User: Which surface of the target does this minibinder cover? The target is subunit IIA of an Enterococcus PTS lactose/cellobiose transporter.

Target: MNQEQLEAVMGLIIHSGNAKSDAMEAISAAKNSDFKQAKERMKSAEAAIVEAHHAQTTMLTNEAQGIAAEITLLTIHSQDHLMTAIAFCDLAKEIIAIHQRIE

Starting binder: SNLSLEEQLKIAKETFFNILKEIAKLTKKVEESDDDEEKAELVATIIILLMQADQVAATINYLQRQIRQ

In silico complex, binder last:
Amino acid sequence: MNQEQLEAVMGLIIHSGNAKSDAMEAISAAKNSDFKQAKERMKSAEAAIVEAHHAQTTMLTNEAQGIAAEITLLTIHSQDHLMTAIAFCDLAKEIIAIHQRIE
Amino acid sequence: SNLSLEEQLKIAKETFFNILKEIAKLTKKVEESDDDEEKAELVATIIILLMQADQVAATINYLQRQIRQ
């Protein structure tokens, strides 16, 4: 891996972590009936997922000469961060929707 | 710690990046090795480093939130 690819892996993991944190804040806001803040936090979580997807594309591709990405423990591990962040955000939306219905 | 949040974040990012560089180096050593016992030891080390990287990444996420608040 070159330095650009390692920076993309770092970004993938960090942005995925930020998405999870924002989703947790959205749930916390919904538990306090602050649905405006819950919506704003979910927008931030979605933006972080978009940034993680951009980093994923960089990590998995080399546009110079069409070099295929290698599958390594590092690339697999970084994908786990993204996949779990996506699932976390989907569940956070469901939890927020439940709080909106019961309040 | 007496360091500012920004200084702590800079150090955490440097630490994280250095862990990733080491993982990439060991991954190349696994690919080049003809010794199954050496490969197993290298993979075990990579797994430990991934766990350490995750801990540092969580610190980075925390510091970024503290700085923005």

Expert: Two binder helices cover a mostly helical face of the target. It has a hydrophobic patch (Leu6, Val9, Met10, Ile13, Ile14, Leu73, Leu74) bordered by polar residues, including Asn18, Asp22, Glu25, Glu70, His77 and His81. All structures and outcomes here are computed predictions, not measurements. Each variant mutates the template, meaning the best binder so far.

User: What do T27N and E31K do? Binder Thr27 rests on target Thr72, and Glu31 sits near the like-charged target Glu70.

Expert: Predicted binding is essentially unchanged, so the template stays. Asn27 still meets Thr72, and Lys31 forms a salt bridge with Glu70, without a net gain for the pair.

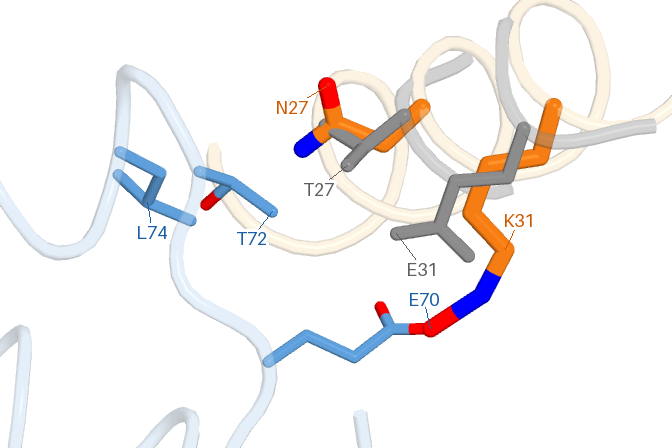
T27N and E31K near target Glu70, Thr72 and Leu74, with old side chains gray, new ones orange and target residues blue. These views use one predicted model apiece and draw its polar contacts as dashes; the description keeps to bonds found in a majority of the models.

User: What about F16R and N61Y? In the binder's first helix, Phe16 covers target Met10, Ile13 and Ile14. In the second, Asn61 lies against target Gly17 and hydrogen-bonds to Asn18 and the Ile14 backbone.

Expert: Predicted binding is far weaker, and no reliable pose emerges. Arginine would bring charge into a hydrophobic patch, while tyrosine may be too large for Asn61's place.

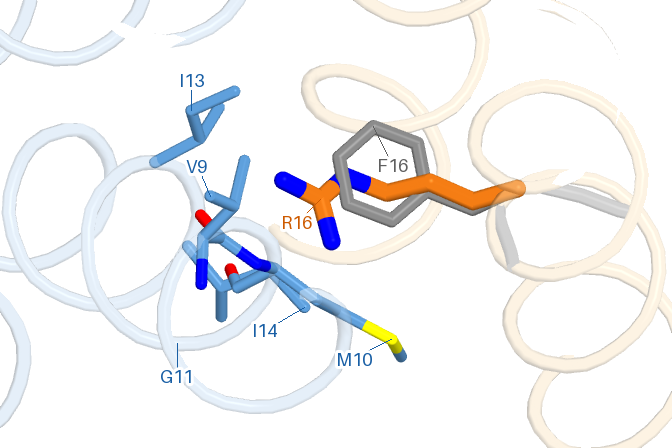
F16R overlaid on the template's pose, near target Met10, Ile13 and Ile14.

User: And F17M, D36S and R65N? Phe17 contacts target Gln3, Leu6, Glu7 and Met10, while Asp36 has no steady partner. Arg65 touches target Ser21 and pairs with Asp22 and Glu25.

Expert: This is a better predicted binder and becomes the template. Met17 keeps Leu6, Glu7 and Met10, Asn65 hydrogen-bonds to Glu25, and Ser36 makes no steady contact. Binder Phe16 loses target Ile14, and binder Lys21 loses target Leu6. Flexible methionine may fit more comfortably, but the contacts don't explain the gain.

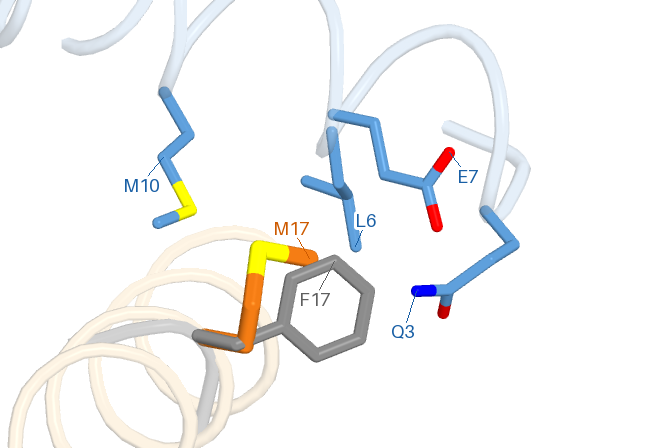
F17M beside target Gln3, Leu6, Glu7 and Met10.

User: How do I23V, A24L and R68K fare? Ile23 sits against target Leu74, and Ala24 grazes target Leu6. Arg68 forms salt bridges with target Asp22 and Glu25, near Arg41.

Expert: Predicted affinity is lower. Leu24 reaches target Met1, Leu6 and Leu74, but Val23 only brushes Leu74 and Lys68 hardly reaches Asp22. Binder Leu20 and Leu50 also lose target Met10 and Leu74, respectively. The added bulk may disturb neighboring packing.

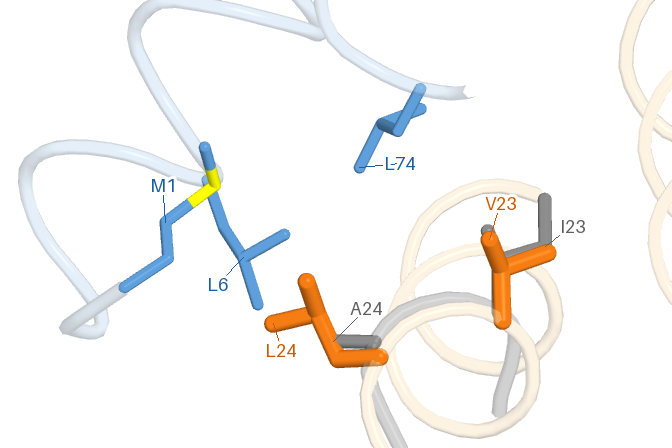
A24L and I23V with target Met1, Leu6 and Leu74.

User: Consider D54W and Q64Y. Asp54 hydrogen-bonds to target His77 and His81, and Gln64 to target Asn18.

Expert: They are predicted to destabilize the complex severely, leaving its arrangement uncertain. Large rings probably cannot reproduce the hydrogen bonds of these smaller polar residues.

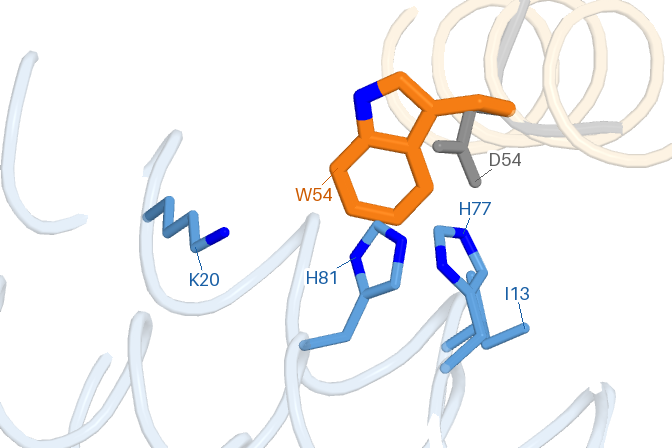
D54W overlaid on the template's pose, near target His77 and His81.

User: What happens with T59V and I60A? Thr59 has no steady target contact, and Ile60 leans on target Ile14.

Expert: Predicted affinity is much lower. Ala60 scarcely reaches Ile14, and Val59 has no partner. Binder Lys13 loses target Met10, and binder Gln64 loses its bond to target Asn18. Alanine probably leaves a gap that loosens the surrounding contacts.

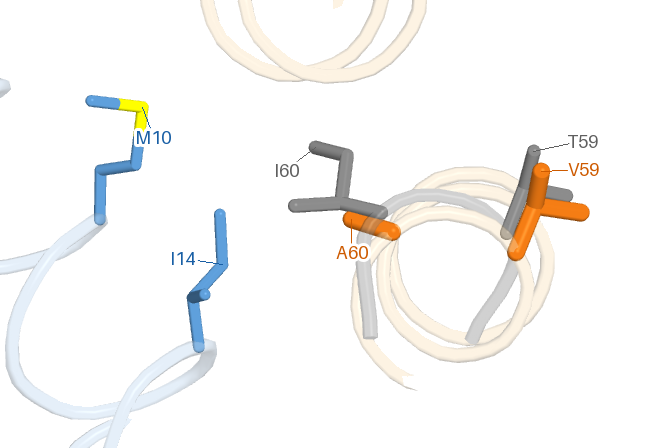
I60A and T59V near target Met10 and Ile14.

User: Take M17R, A57D and I60K. Met17 contacts target Leu6, Glu7 and Met10, Ala57 skims target Ile13 and Ile14, and Ile60 meets Ile14.

Expert: The variant is a much poorer predicted binder, with no dependable pose. All three mutations put charges against hydrophobic surface, where shedding water is likely costly.

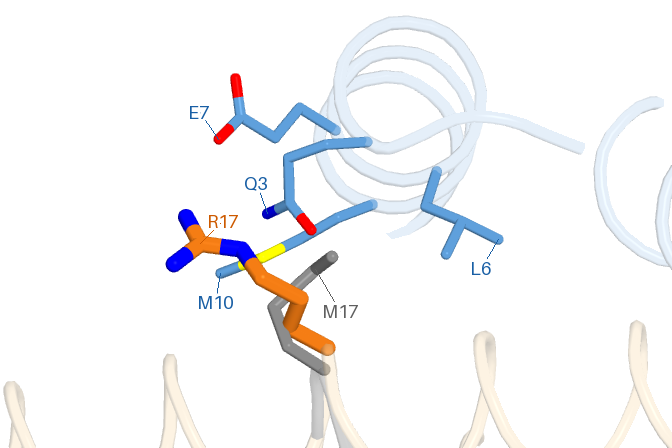
M17R overlaid on the template's pose, beside target Leu6, Glu7 and Met10.

User: What of K13V, L50R and Q64D? Lys13 lies along target Met10, Leu50 contacts target Leu74 and His77, and Gln64 bonds to target Asn18.

Expert: Predicted binding is far weaker, and the binder cannot be placed confidently. Arginine may suit the Leu74 surface poorly, and the shorter valine and aspartate may fall short of their partners.

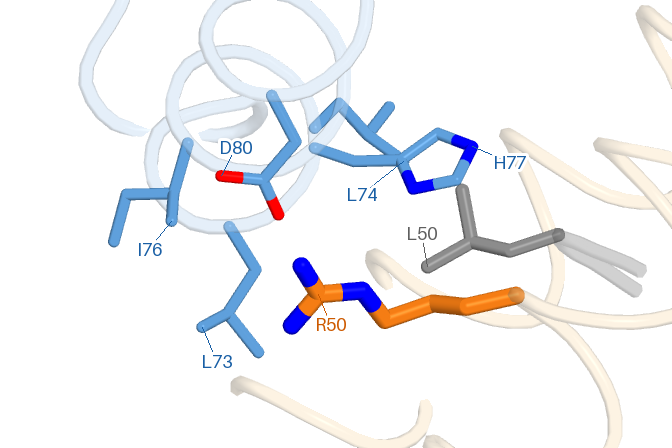
L50R near target Leu73, Leu74 and His77.

User: And E31L, A57S and N61Q? Glu31 is near target Glu70, Ala57 grazes target Ile13 and Ile14, and Asn61 bonds to target Asn18 and the Ile14 backbone.

Expert: Together they are predicted to destabilize the complex greatly. Leu31 and Ser57 make only glancing contacts. Gln61 touches target Gly17 but makes neither hydrogen bond, and binder Asn65 loses target Glu25. Glutamine's extra carbon probably misplaces the amide.

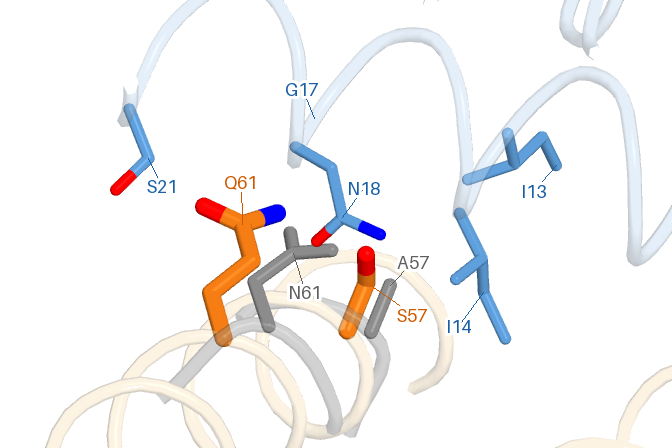
N61Q and A57S near target Ile13, Ile14, Gly17 and Asn18.

User: How about V43M, L50F and N61H? Val43 brushes target Leu73, Leu50 rests on target Leu74 and His77, and Asn61 bonds beside target Gly17.

Expert: Predicted affinity is far lower, with no trustworthy pose. All three side chains grow, so crowding is plausible, though none can be singled out.

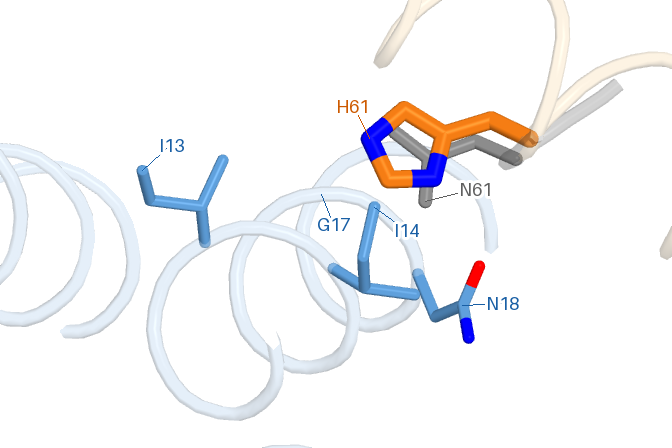
N61H beside target Ile14, Gly17 and Asn18.

User: What do L50Y, I60W and Q64L give? The original residues contact target Leu74 and His77, Ile14, and Asn18, respectively.

Expert: They give a far poorer predicted binder whose placement is unresolved. The rings may overfill spaces that suit aliphatic side chains, and leucine cannot replace Gln64's hydrogen bond.

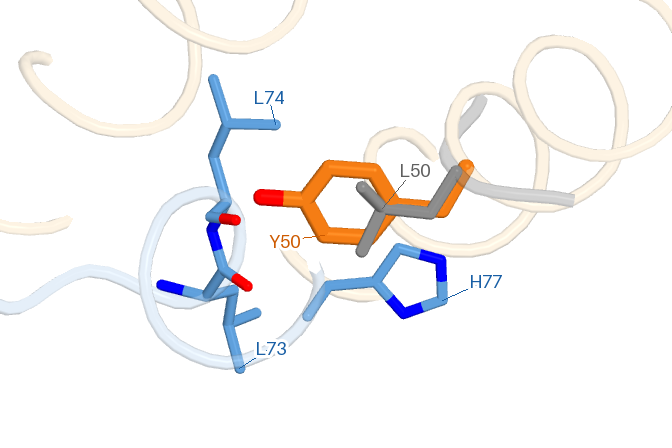
L50Y overlaid on the template's pose, near target Leu73, Leu74 and His77.

User: Suppose the mutations are V30T, I60V and N61Q. Val30 has no steady partner, Ile60 contacts target Ile14, and Asn61 bonds to that residue's backbone and to target Asn18.

Expert: Predicted binding is weaker. Val60 keeps Ile14, binder Phe16 regains it, and Thr30 has no partner. Gln61 touches Ile14 and target Gly17 without the hydrogen bonds, and binder Asn65 loses target Glu25. Packing apparently cannot make up for those bonds.

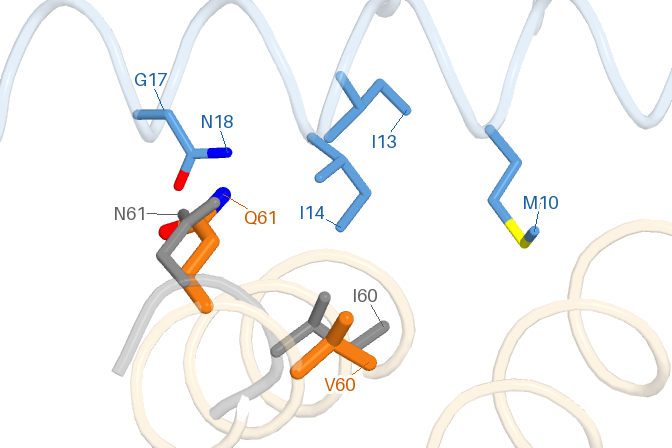
N61Q and I60V near target Ile14, Gly17 and Asn18.

User: What about F16M and K28E? Phe16 contacts target Met10 and Ile13 in this template, and Lys28 has no steady target contact.

Expert: The pair is predicted to stabilize the complex, and both mutations enter the template. Met16 reaches target Ile14 as well as Met10 and Ile13, while Glu28 has no steady partner. Methionine may follow this hydrophobic surface more closely than a rigid ring, although its effect isn't isolated.

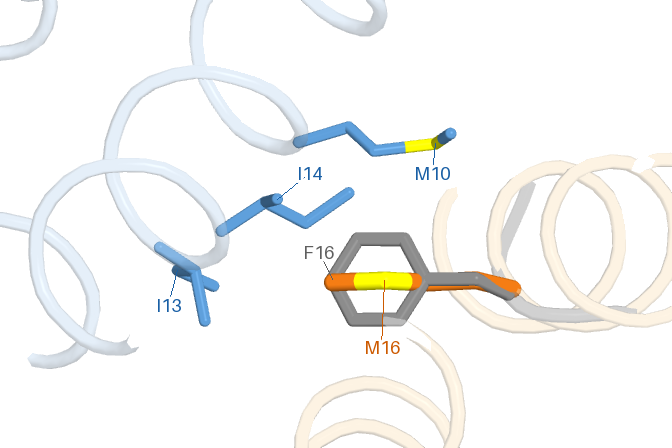
F16M against target Met10, Ile13 and Ile14.

User: And E31K, N61Q and Q66R? Glu31 is near target Glu70, Asn61 bonds to target Asn18 and the Ile14 backbone, and Gln66 has no steady partner.

Expert: Predicted affinity is much lower. Lys31 pairs with Glu70, though binder Glu28 now lies near that acid too, and Arg66 has no partner. Gln61 keeps only target Gly17, and binder Asn65 loses target Glu25. The missing hydrogen bonds likely outweigh the salt bridge.

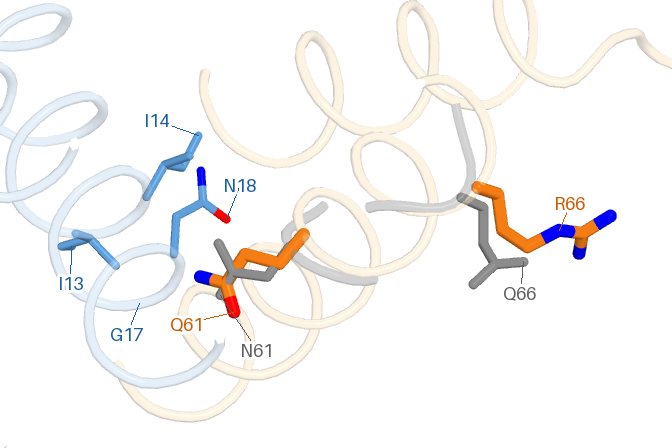
N61Q and Q66R, with target Ile14, Gly17 and Asn18.

User: How do E32A, D35S and N61Q compare? Neither Glu32 nor the loop residue Asp35 steadily touches the target, while Asn61 bonds to target Ile14 and Asn18.

Expert: This variant is a poorer predicted binder. Ala32 and Ser35 make no steady contacts, Gln61 again keeps only target Gly17, and the bond from binder Asn65 to target Glu25 disappears. That points to N61Q, though the contacts don't explain why the loss varies in size among its variants.

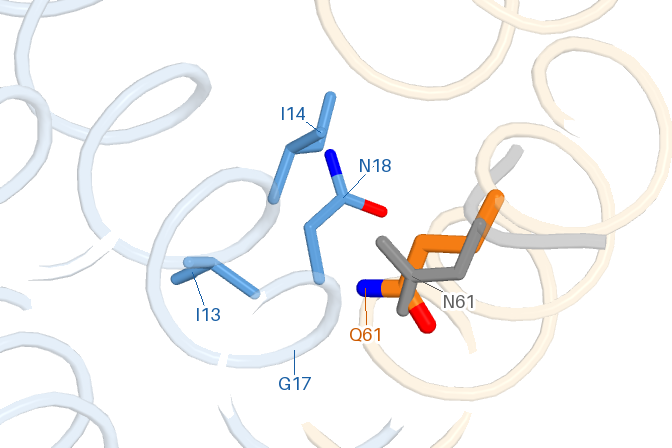
N61Q beside target Ile14, Gly17 and Asn18.

User: Consider L20W, T27E and A57M. Leu20 contacts target Val9 and Met10, Thr27 meets target Thr72, and Ala57 skims target Ile13.

Expert: Predicted binding is much weaker, and no convincing pose is found. Tryptophan and methionine may crowd the interface, and glutamate adds negative charge near target Glu70.

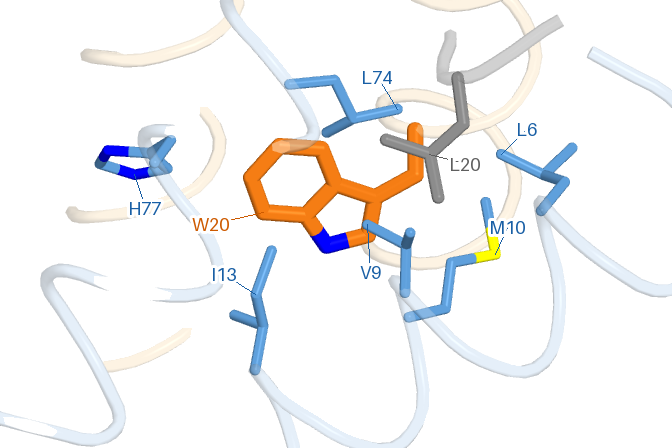
L20W near target Leu6, Val9, Met10 and Leu74.

User: What follows from I46V, I60D and N61D? Ile46 rests on target Leu73, Ile60 on target Ile14, and Asn61 bonds to target Asn18 and the Ile14 backbone.

Expert: They are predicted to destabilize the complex sharply. Val46 keeps Leu73 and Asp60 lies against Ile14, but Asp61 bonds to target Ser21 instead. Binder Lys21 regains target Leu6, while binder Lys13 and Asn65 lose target Met10 and Glu25. Charge probably suits Ile14 poorly, and aspartate lacks the side-chain donor needed to bond to a backbone carbonyl.

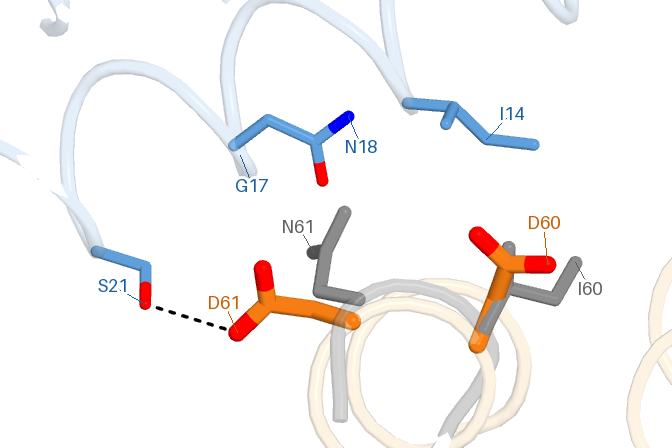
N61D and I60D near target Ile14, Asn18 and Ser21.

User: And E31K, V43T and I48A? Glu31 sits near target Glu70, Val43 brushes target Leu73, and Ile48 has no steady target contact.

Expert: Predicted affinity is higher, making this the template. Lys31 forms a salt bridge with Glu70, despite binder Glu28 lying nearby. Thr43 still brushes Leu73, Ala48 has no partner, and binder Leu50 gains Leu73. The bridge may help, but it brought no net gain in earlier variants, so altered packing may matter too.

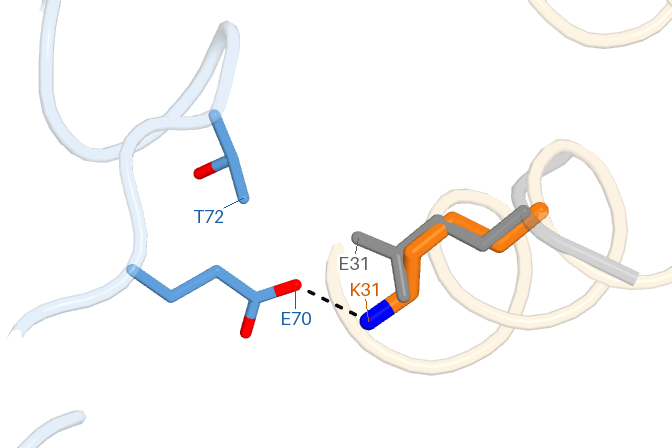
E31K near target Glu70 and Thr72.

User: Which design is best overall?

Expert: The one carrying F16M, F17M, K28E, E31K, D36S, V43T, I48A and R65N. Its predicted binding is far stronger than the starting binder's, and its modelled interface is confident.

Final binder: SNLSLEEQLKIAKETMMNILKEIAKLTEKVKESDDSEEKAELTATIIALLMQADQVAATINYLQNQIRQ

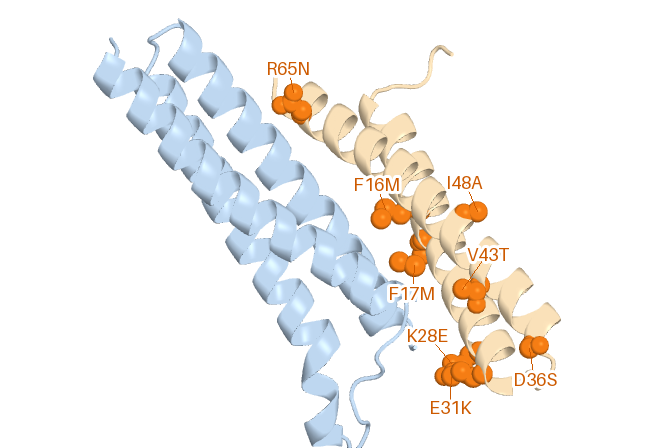
The whole final complex, with the target pale blue, the binder pale orange and side chains that differ from the start as orange spheres.

User: So what does this target want from a binder?

Expert: The predictions favor flexible or aliphatic side chains on the hydrophobic patch. Binder Met16, Met17, Leu20 and Ile60 cover the target's stretch from Leu6 to Ile14, while binder Ile23, Ile46 and Leu50 cover target Leu73 and Leu74.

Around the patch, they favor well-placed polar groups, especially binder Asn61 bonding to target Asn18 and the Ile14 backbone. Binder Asp54 pairs with target His77 and His81, and binder Gln64, Asn65, Arg68 and Lys31 with target Asn18, Glu25, Asp22 and Glu70, respectively.

Since the mutations came in groups, individual blame is uncertain. Still, the predictions argue against charges at binder positions 16, 17, 50, 57 and 60, large rings at 20, 50, 54, 60 and 64, shrinking Ile60 to alanine, and replacing Asn61, even with glutamine.